The target is DifB protein: MPDATDKPGPKPKKPSRAAVAKWERVRAFALDLPGATEEFPWGESVAKIHKKVFVFLGVADGSYPLGVTVKLTDEVTHTHALTAPGAEPAGYGLGRSGWVRIPLEEKGAPSAELLCDWVEESYRTIAPKKRVAELDDTRSG

The starting binder is a nanobody, numbered sequentially along its chain: QLQLVESGGGLVQAGGSMRLSCAASRNFDIPGMGWHRQAPGKQRELVAKIFLGGISYADSVKGRFTISRDNTKNTVYLQMNSLKVEDTAVYYCAAIDDTTLDEYWGQGTQVTVSS

The two are predicted to dock like this:
């Protein structure tokens, strides 16, 4: 059946085991940050701190290409993230606010360590100062 | 403040088609838009959604309804084909903002399918 949507549709069937493992590591890292909670608006995983989203995690079941979306307002970090293969400003106007979508299944996709650094940067941008201070305490030890 | 304006409802015979439109008052920071409906005496149900590019439908409308979104206008459409009397309901546009994930709702538009 022809696709009737206005959006070109890559149709990933099943993400690789390696991509899913990377996604799970990033998700676990996000949820381990001080005060982080997970919610599933309309079935999509997001991590929040103090009522605000700091990472969109999507779904890992193959219904949508595997990727993570983080808010990076520092110009150097933002530019660096956009060099990841297939990375782009997030759709639906979120890119204007500093959100970057980073695909995980592209050849040369960033390491889990780098992705977690970007998740932490997003968290630091959005979280209250007290939560950032708690995180800093764990880093200085 | 996000406002949603629906249009396109009305009366249609069973087997017919109808297209609903919903325009958001801003065209950014809205990762999700979709349609719910509420038939008389029933609970409101999600009919179709687009969330960060992922599309899904209620089982009762799969193959008959198509959702699409014009990102430049932040407008979402619902094309309804092969309409049935049981599709009669008030249809509500809904949107989610990117910060709190609060849901915003339109006023609703009546769709009446006559046999």

No experiment stands behind the structures or binding outcomes here; all are computed predictions.

The first step alters the binder by F51H, L52R and G53F in CDR2, and its predicted grip on the target is greatly loosened. In the parent, the best design so far, Phe51 lies against the target's Glu44 and Phe56, and Leu52 also meets Phe56. The variant cannot be placed reliably. Polar groups probably cover that aromatic ring poorly, though the bulk added at 53 may share the blame.

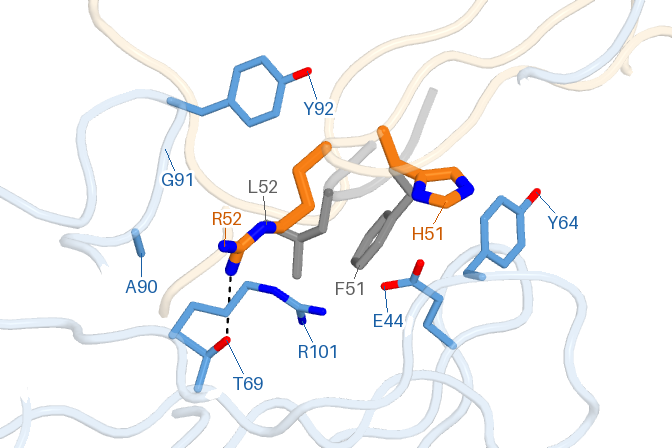
The L52R and F51H swaps, with old side chains gray, new ones orange and target residues, including Glu44, Tyr64 and Tyr92, blue. Only one of the repeated predictions is pictured each time, with dashes for its possible hydrogen bonds; the text counts only contacts that most of the models share.

Where G54S is made in CDR2, predicted affinity climbs. The binder's Gly54 only grazes the target's Tyr64, whereas serine rests against that ring and hydrogen-bonds to the target's Glu44. A small hydroxyl side chain seems to suit the spot, reaching the carboxylate without needing much room. This variant becomes the parent.

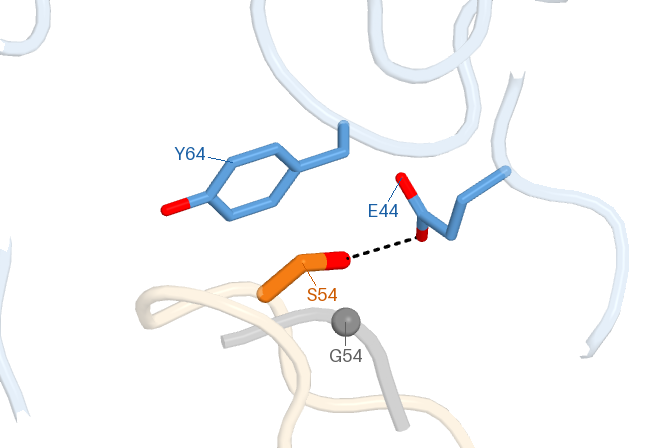
G54S with the target's Glu44 and Tyr64.

The F28E and M33A variant, set against the parent, is predicted to be a weaker binder. In CDR1, Phe28 leans on the target's Arg96, but glutamate finds no lasting partner despite its complementary charge. Position 33 stays at the fringe of the target's Trp42. The binder also loses Asp29's backbone hydrogen bond to target Tyr92 and Leu101's contact with target Lys48, so either swap may unsettle the loops.

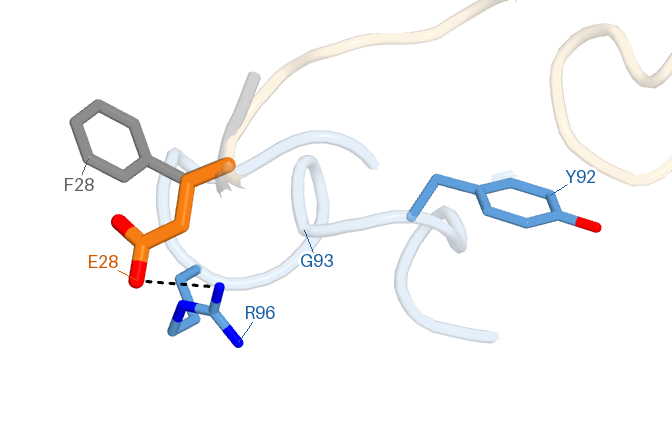
F28E beside the target's Tyr92, Gly93 and Arg96.

In the A94V and L101K variant, modelled recognition of the target is far poorer than in the parent. Within the parent's CDR3, Ala94 touches the target's Trp42, and Leu101 nestles among its Pro41, Val46, Lys48 and Val53. No dependable binding geometry emerges after the swaps. Lysine would bring positive charge into a largely nonpolar site that already holds a lysine, and valine might crowd the tryptophan.

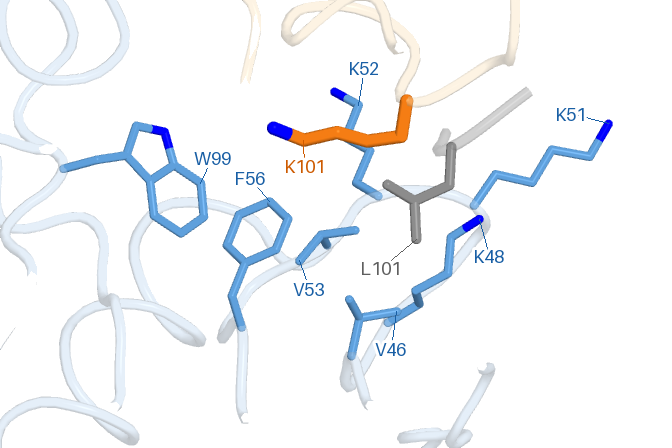
L101K among target residues including Val46, Lys48 and Val53.

The next step makes G53N in CDR2 and T99Q in CDR3. Predicted affinity for the target: roughly maintained. Asn53 reaches the target's Arg101, where glycine only skims its Tyr64 and Tyr92. Gln99 gives up threonine's contact with target Lys52 but keeps the hydrogen bond to target Val53. That bond joins two backbones, which may explain the tolerance. Neither swap is kept.

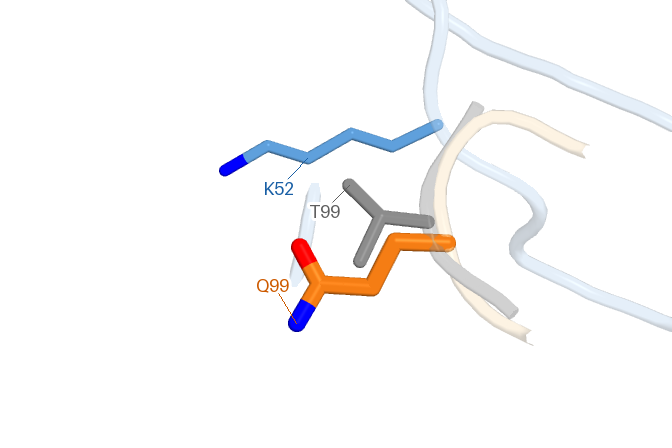
T99Q next to the target's Lys52.

For F51I with T99L, computed binding is much lower. The parent's Phe51 spans the target's Pro41, Glu44 and Phe56, while Thr99 pairs with the strand at target Val53. The variant has no trustworthy placement. Isoleucine is hydrophobic but lacks a broad, flat face, so the ring may be what matters at 51, although leucine at 99 could also contribute.

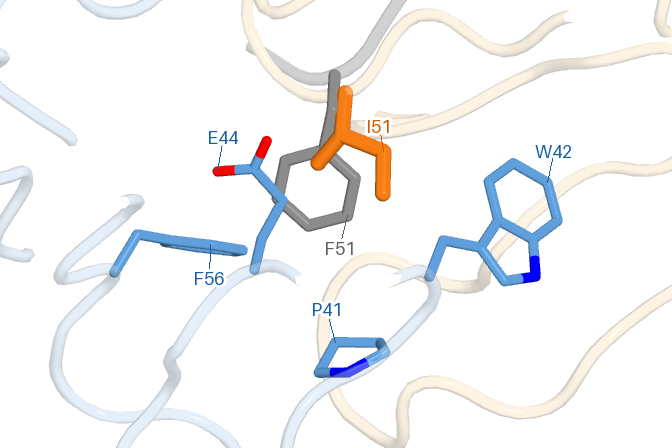
F51I with the target's Pro41, Trp42, Glu44 and Phe56.

The binder is altered by D29I and G34D in CDR1, and its modelled grip is sharply loosened. The parent's Asp29 hydrogen-bonds to the target's Ser97 and, backbone to backbone, to its Tyr92, while Gly34 sits at the edge of target Trp42. The new complex is too uncertain to read. An acid may fit badly in the space left by glycine, or isoleucine may disturb the loop.

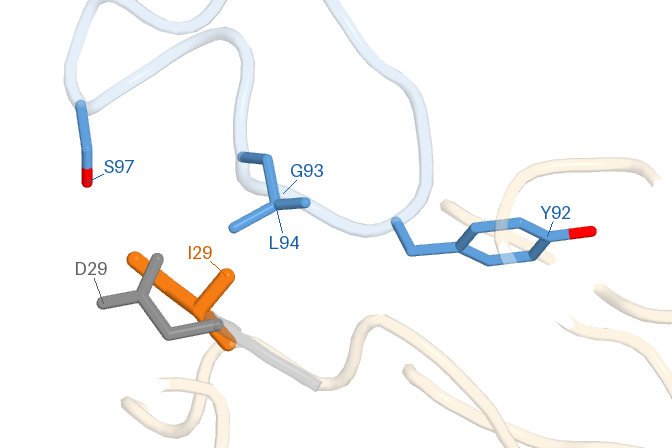
D29I near the target's Tyr92, Gly93, Leu94 and Ser97.

Where K49Q is made in CDR2, predicted affinity is essentially preserved. Like lysine, glutamine lies along the target's Trp42 and hydrogen-bonds to its backbone, but the salt bridge to target Glu44 disappears. The binder's Phe51 meanwhile trades target Pro41 for Trp42. The charge at 49 thus appears dispensable when a long hydrogen-bond donor remains. The parent keeps Lys49.

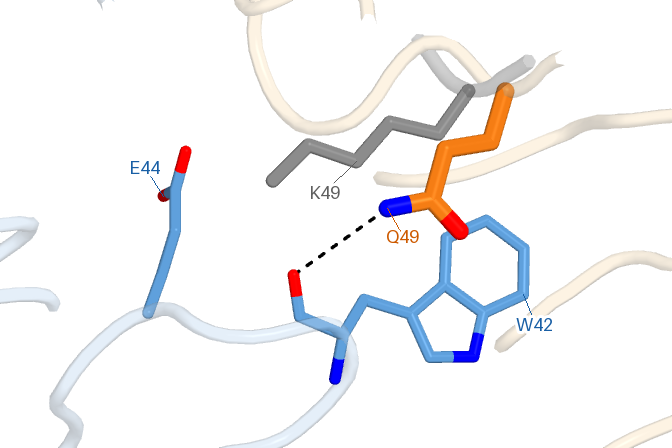
K49Q with the target's Trp42 and Glu44.

The S54F and A94I variant is expected to bind more weakly than the parent. Phe54 touches the target's Tyr64, Pro65 and Arg101 but cannot make serine's hydrogen bond to Glu44, and Ile94 still meets target Trp42. The binder's Asp29 exchanges its backbone bond with target Tyr92 for contacts at Gly93 and Leu94. Its Pro31 and Phe51 also part from target Phe56 and Pro41, respectively. The added bulk plausibly shifts how the whole binder sits.

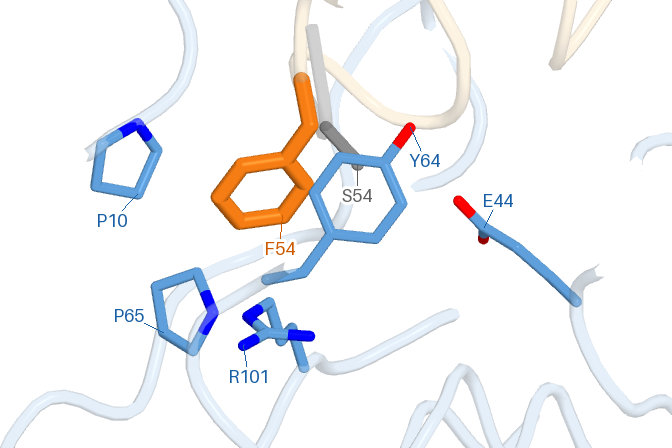
S54F among target residues including Glu44, Tyr64, Pro65 and Arg101.

In the I50L and D98N variant, predicted recognition is poorer than in the parent. In CDR2, Leu50 remains marginal, brushing the target's Trp42 and Tyr92, and in CDR3, Asn98 touches target Leu94 as aspartate does. These local contacts explain little. The cost may lie next door, where the binder's Thr99 loses its backbone bond to target Val53.

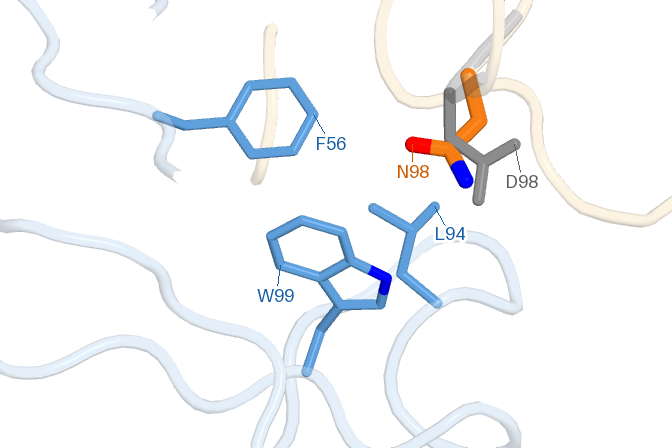
D98N beside the target's Phe56, Leu94 and Trp99.

This step makes F28I and D29G in CDR1. Expected affinity: about the same. Ile28 retains the contact with target Arg96 and adds Gly93. Gly29 drops the hydrogen bond to target Ser97 but holds the backbone bond to Tyr92, suggesting that the aspartate side chain is not essential. The binder's Leu101 gains target Phe56 and loses Lys48. The parent stands.

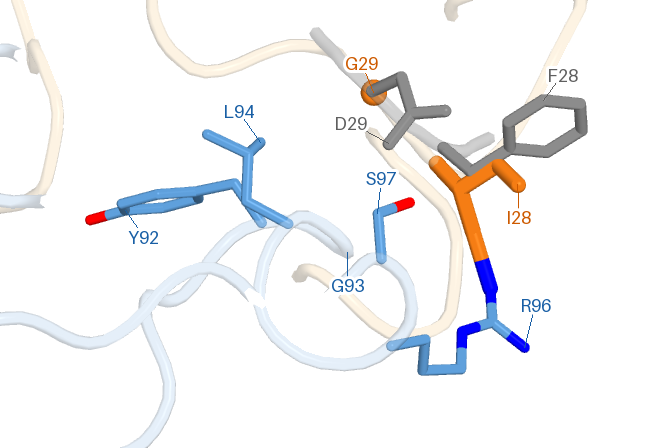
D29G and F28I with target residues including Tyr92, Arg96 and Ser97.

For I30A, G53D and T99Y, one in each CDR, computed binding is steady. Position 30 hardly engages the target either way. Asp53 forms a salt bridge with target Arg101 but sits near target Glu88, so attraction and repulsion may cancel. Tyr99 keeps the backbone bond to target Val53 and reaches its Trp99, while the binder's Asp29 trades its bond with target Tyr92 for contact with Gly93. None of the swaps carries forward.

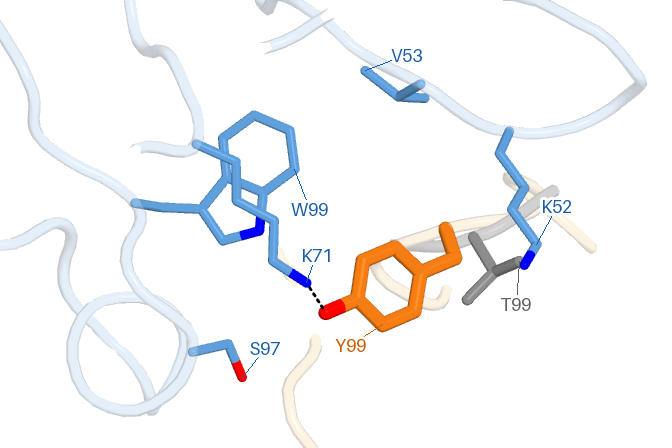
T99Y near target residues including Lys52, Val53 and Trp99.

The binder is altered by G53R alone, and its predicted grip is loosened. Arginine lies against the target's Tyr64 and forms a salt bridge with its Glu88, and the binder's Leu52 gains a backbone hydrogen bond to target Tyr92. These gains do not explain the result. Ordering a long charged side chain near the target's Arg101 may cost more than it returns.

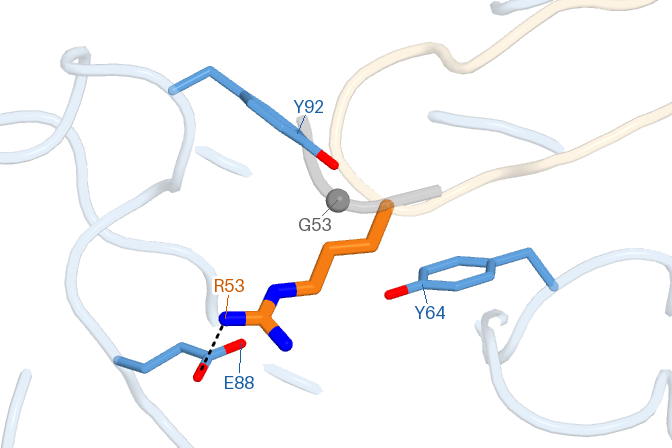
G53R with the target's Tyr64, Glu88 and Tyr92.

Where G32A and T99Q are made, modelled affinity climbs. In CDR1, alanine's methyl group turns a glancing contact with the target's Trp42 into real packing. Gln99 again keeps the backbone bond to target Val53 and lets go of Lys52, and the binder's Asp29 loses its bond to target Ser97. Fuller cover of the tryptophan is a plausible reason, though neither swap is tested alone. Both enter the new parent.

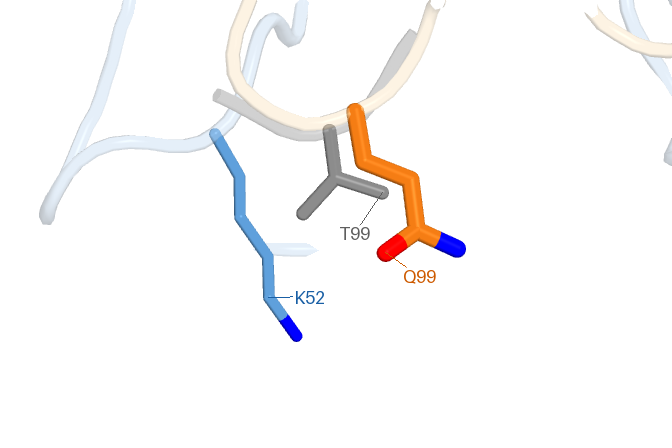
T99Q and the target's Lys52.

The G53N, D98Y and E103I variant, set against this parent, is a weaker binder in the prediction. Asn53 engages the target's Tyr64, and Tyr98 extends from target Leu94 to Phe56 and Trp99. At the end of CDR3, however, Ile103 replaces a hydrogen bond to target Trp42 with simple packing. The binder's Gln99 also loses its backbone bond to target Val53, and Pro31 leaves target Leu94. The lost hydrogen bonds may outweigh the added surface.

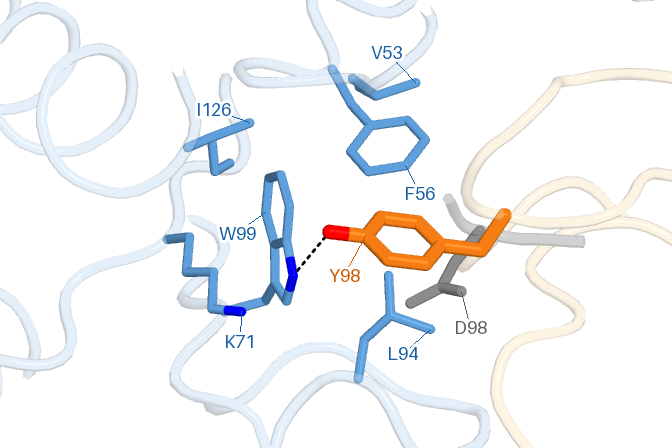
D98Y among target residues including Phe56, Leu94 and Trp99.

In the F28Y and Y57F variant, predicted recognition is about equal to the parent's. Tyr28 in CDR1 settles against the target's Arg96, which phenylalanine only skims in this parent. Position 57 in CDR2 makes no sustained contact with either ring. Both hydroxyl changes seem too peripheral to matter, and neither is kept.

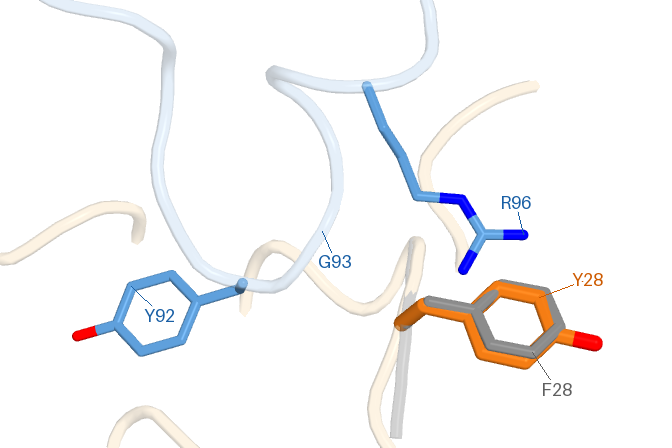
F28Y beside the target's Tyr92, Gly93 and Arg96.

This step makes P31I in CDR1 with D98Y and D102P in CDR3. Predicted affinity: improved. Ile31 covers the target's Phe56 and Leu94, as proline does. Tyr98 keeps target Leu94 and adds both packing and a hydrogen bond with target Trp99. Pro102 has no regular partner but may stiffen the loop. The binder's Gln99, Thr100 and Leu101 gain target Lys52, Lys51 and Phe56, respectively, although Leu101 leaves target Pro41 and Ser54 loses its bond to target Glu44. A better-seated CDR3 is a reasonable inference, with no single swap isolated, and all three carry forward.

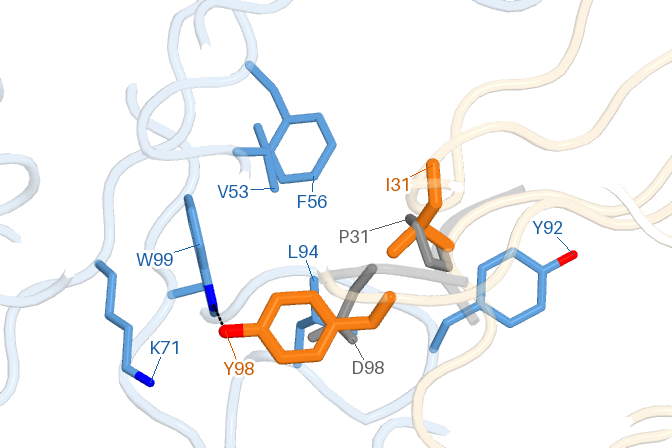
D98Y and P31I with target residues including Phe56, Leu94 and Trp99.

The best design carries P31I, G32A, G54S, D98Y, T99Q and D102P, and is predicted to bind far better than the start: QLQLVESGGGLVQAGGSMRLSCAASRNFDIIAMGWHRQAPGKQRELVAKIFLGSISYADSVKGRFTISRDNTKNTVYLQMNSLKVEDTAVYYCAAIDYQTLPEYWGQGTQVTVSS

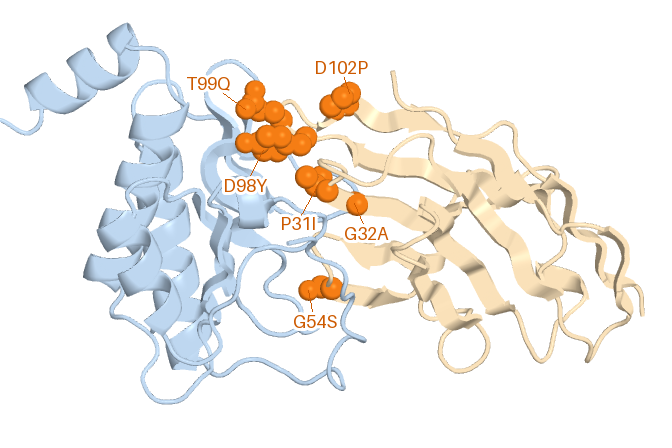
The whole final complex, with the target pale blue, the binder pale orange and side chains that differ from the start as orange spheres.

The predictions favor a binder that surrounds the target's Trp42, with small alanines at 32 and 94, packing from His36, Leu46 and Ile96, and hydrogen bonds from Glu103 and either lysine or glutamine at 49. They also favor nonpolar and aromatic cover for the target's Phe56, Leu94 and Trp99, supplied by the binder's Ile31, Phe51, Leu52 and Tyr98. The tyrosine accompanies a gain in the variant that keeps the backbone bond between binder position 99 and target Val53, a bond that threonine, glutamine and tyrosine can all make. Leucine suits binder position 101, beside the target's Val46 and Val53, and serine suits 54.

The predictions argue against arginine at binder position 53. On the less certain evidence of combined swaps, they also disfavor removing the ring at 51, placing charge at 34 or 101, adding bulk at 54 or 94, and breaking CDR3's backbone pairing with the target. Extra contacts alone do not ensure higher predicted affinity.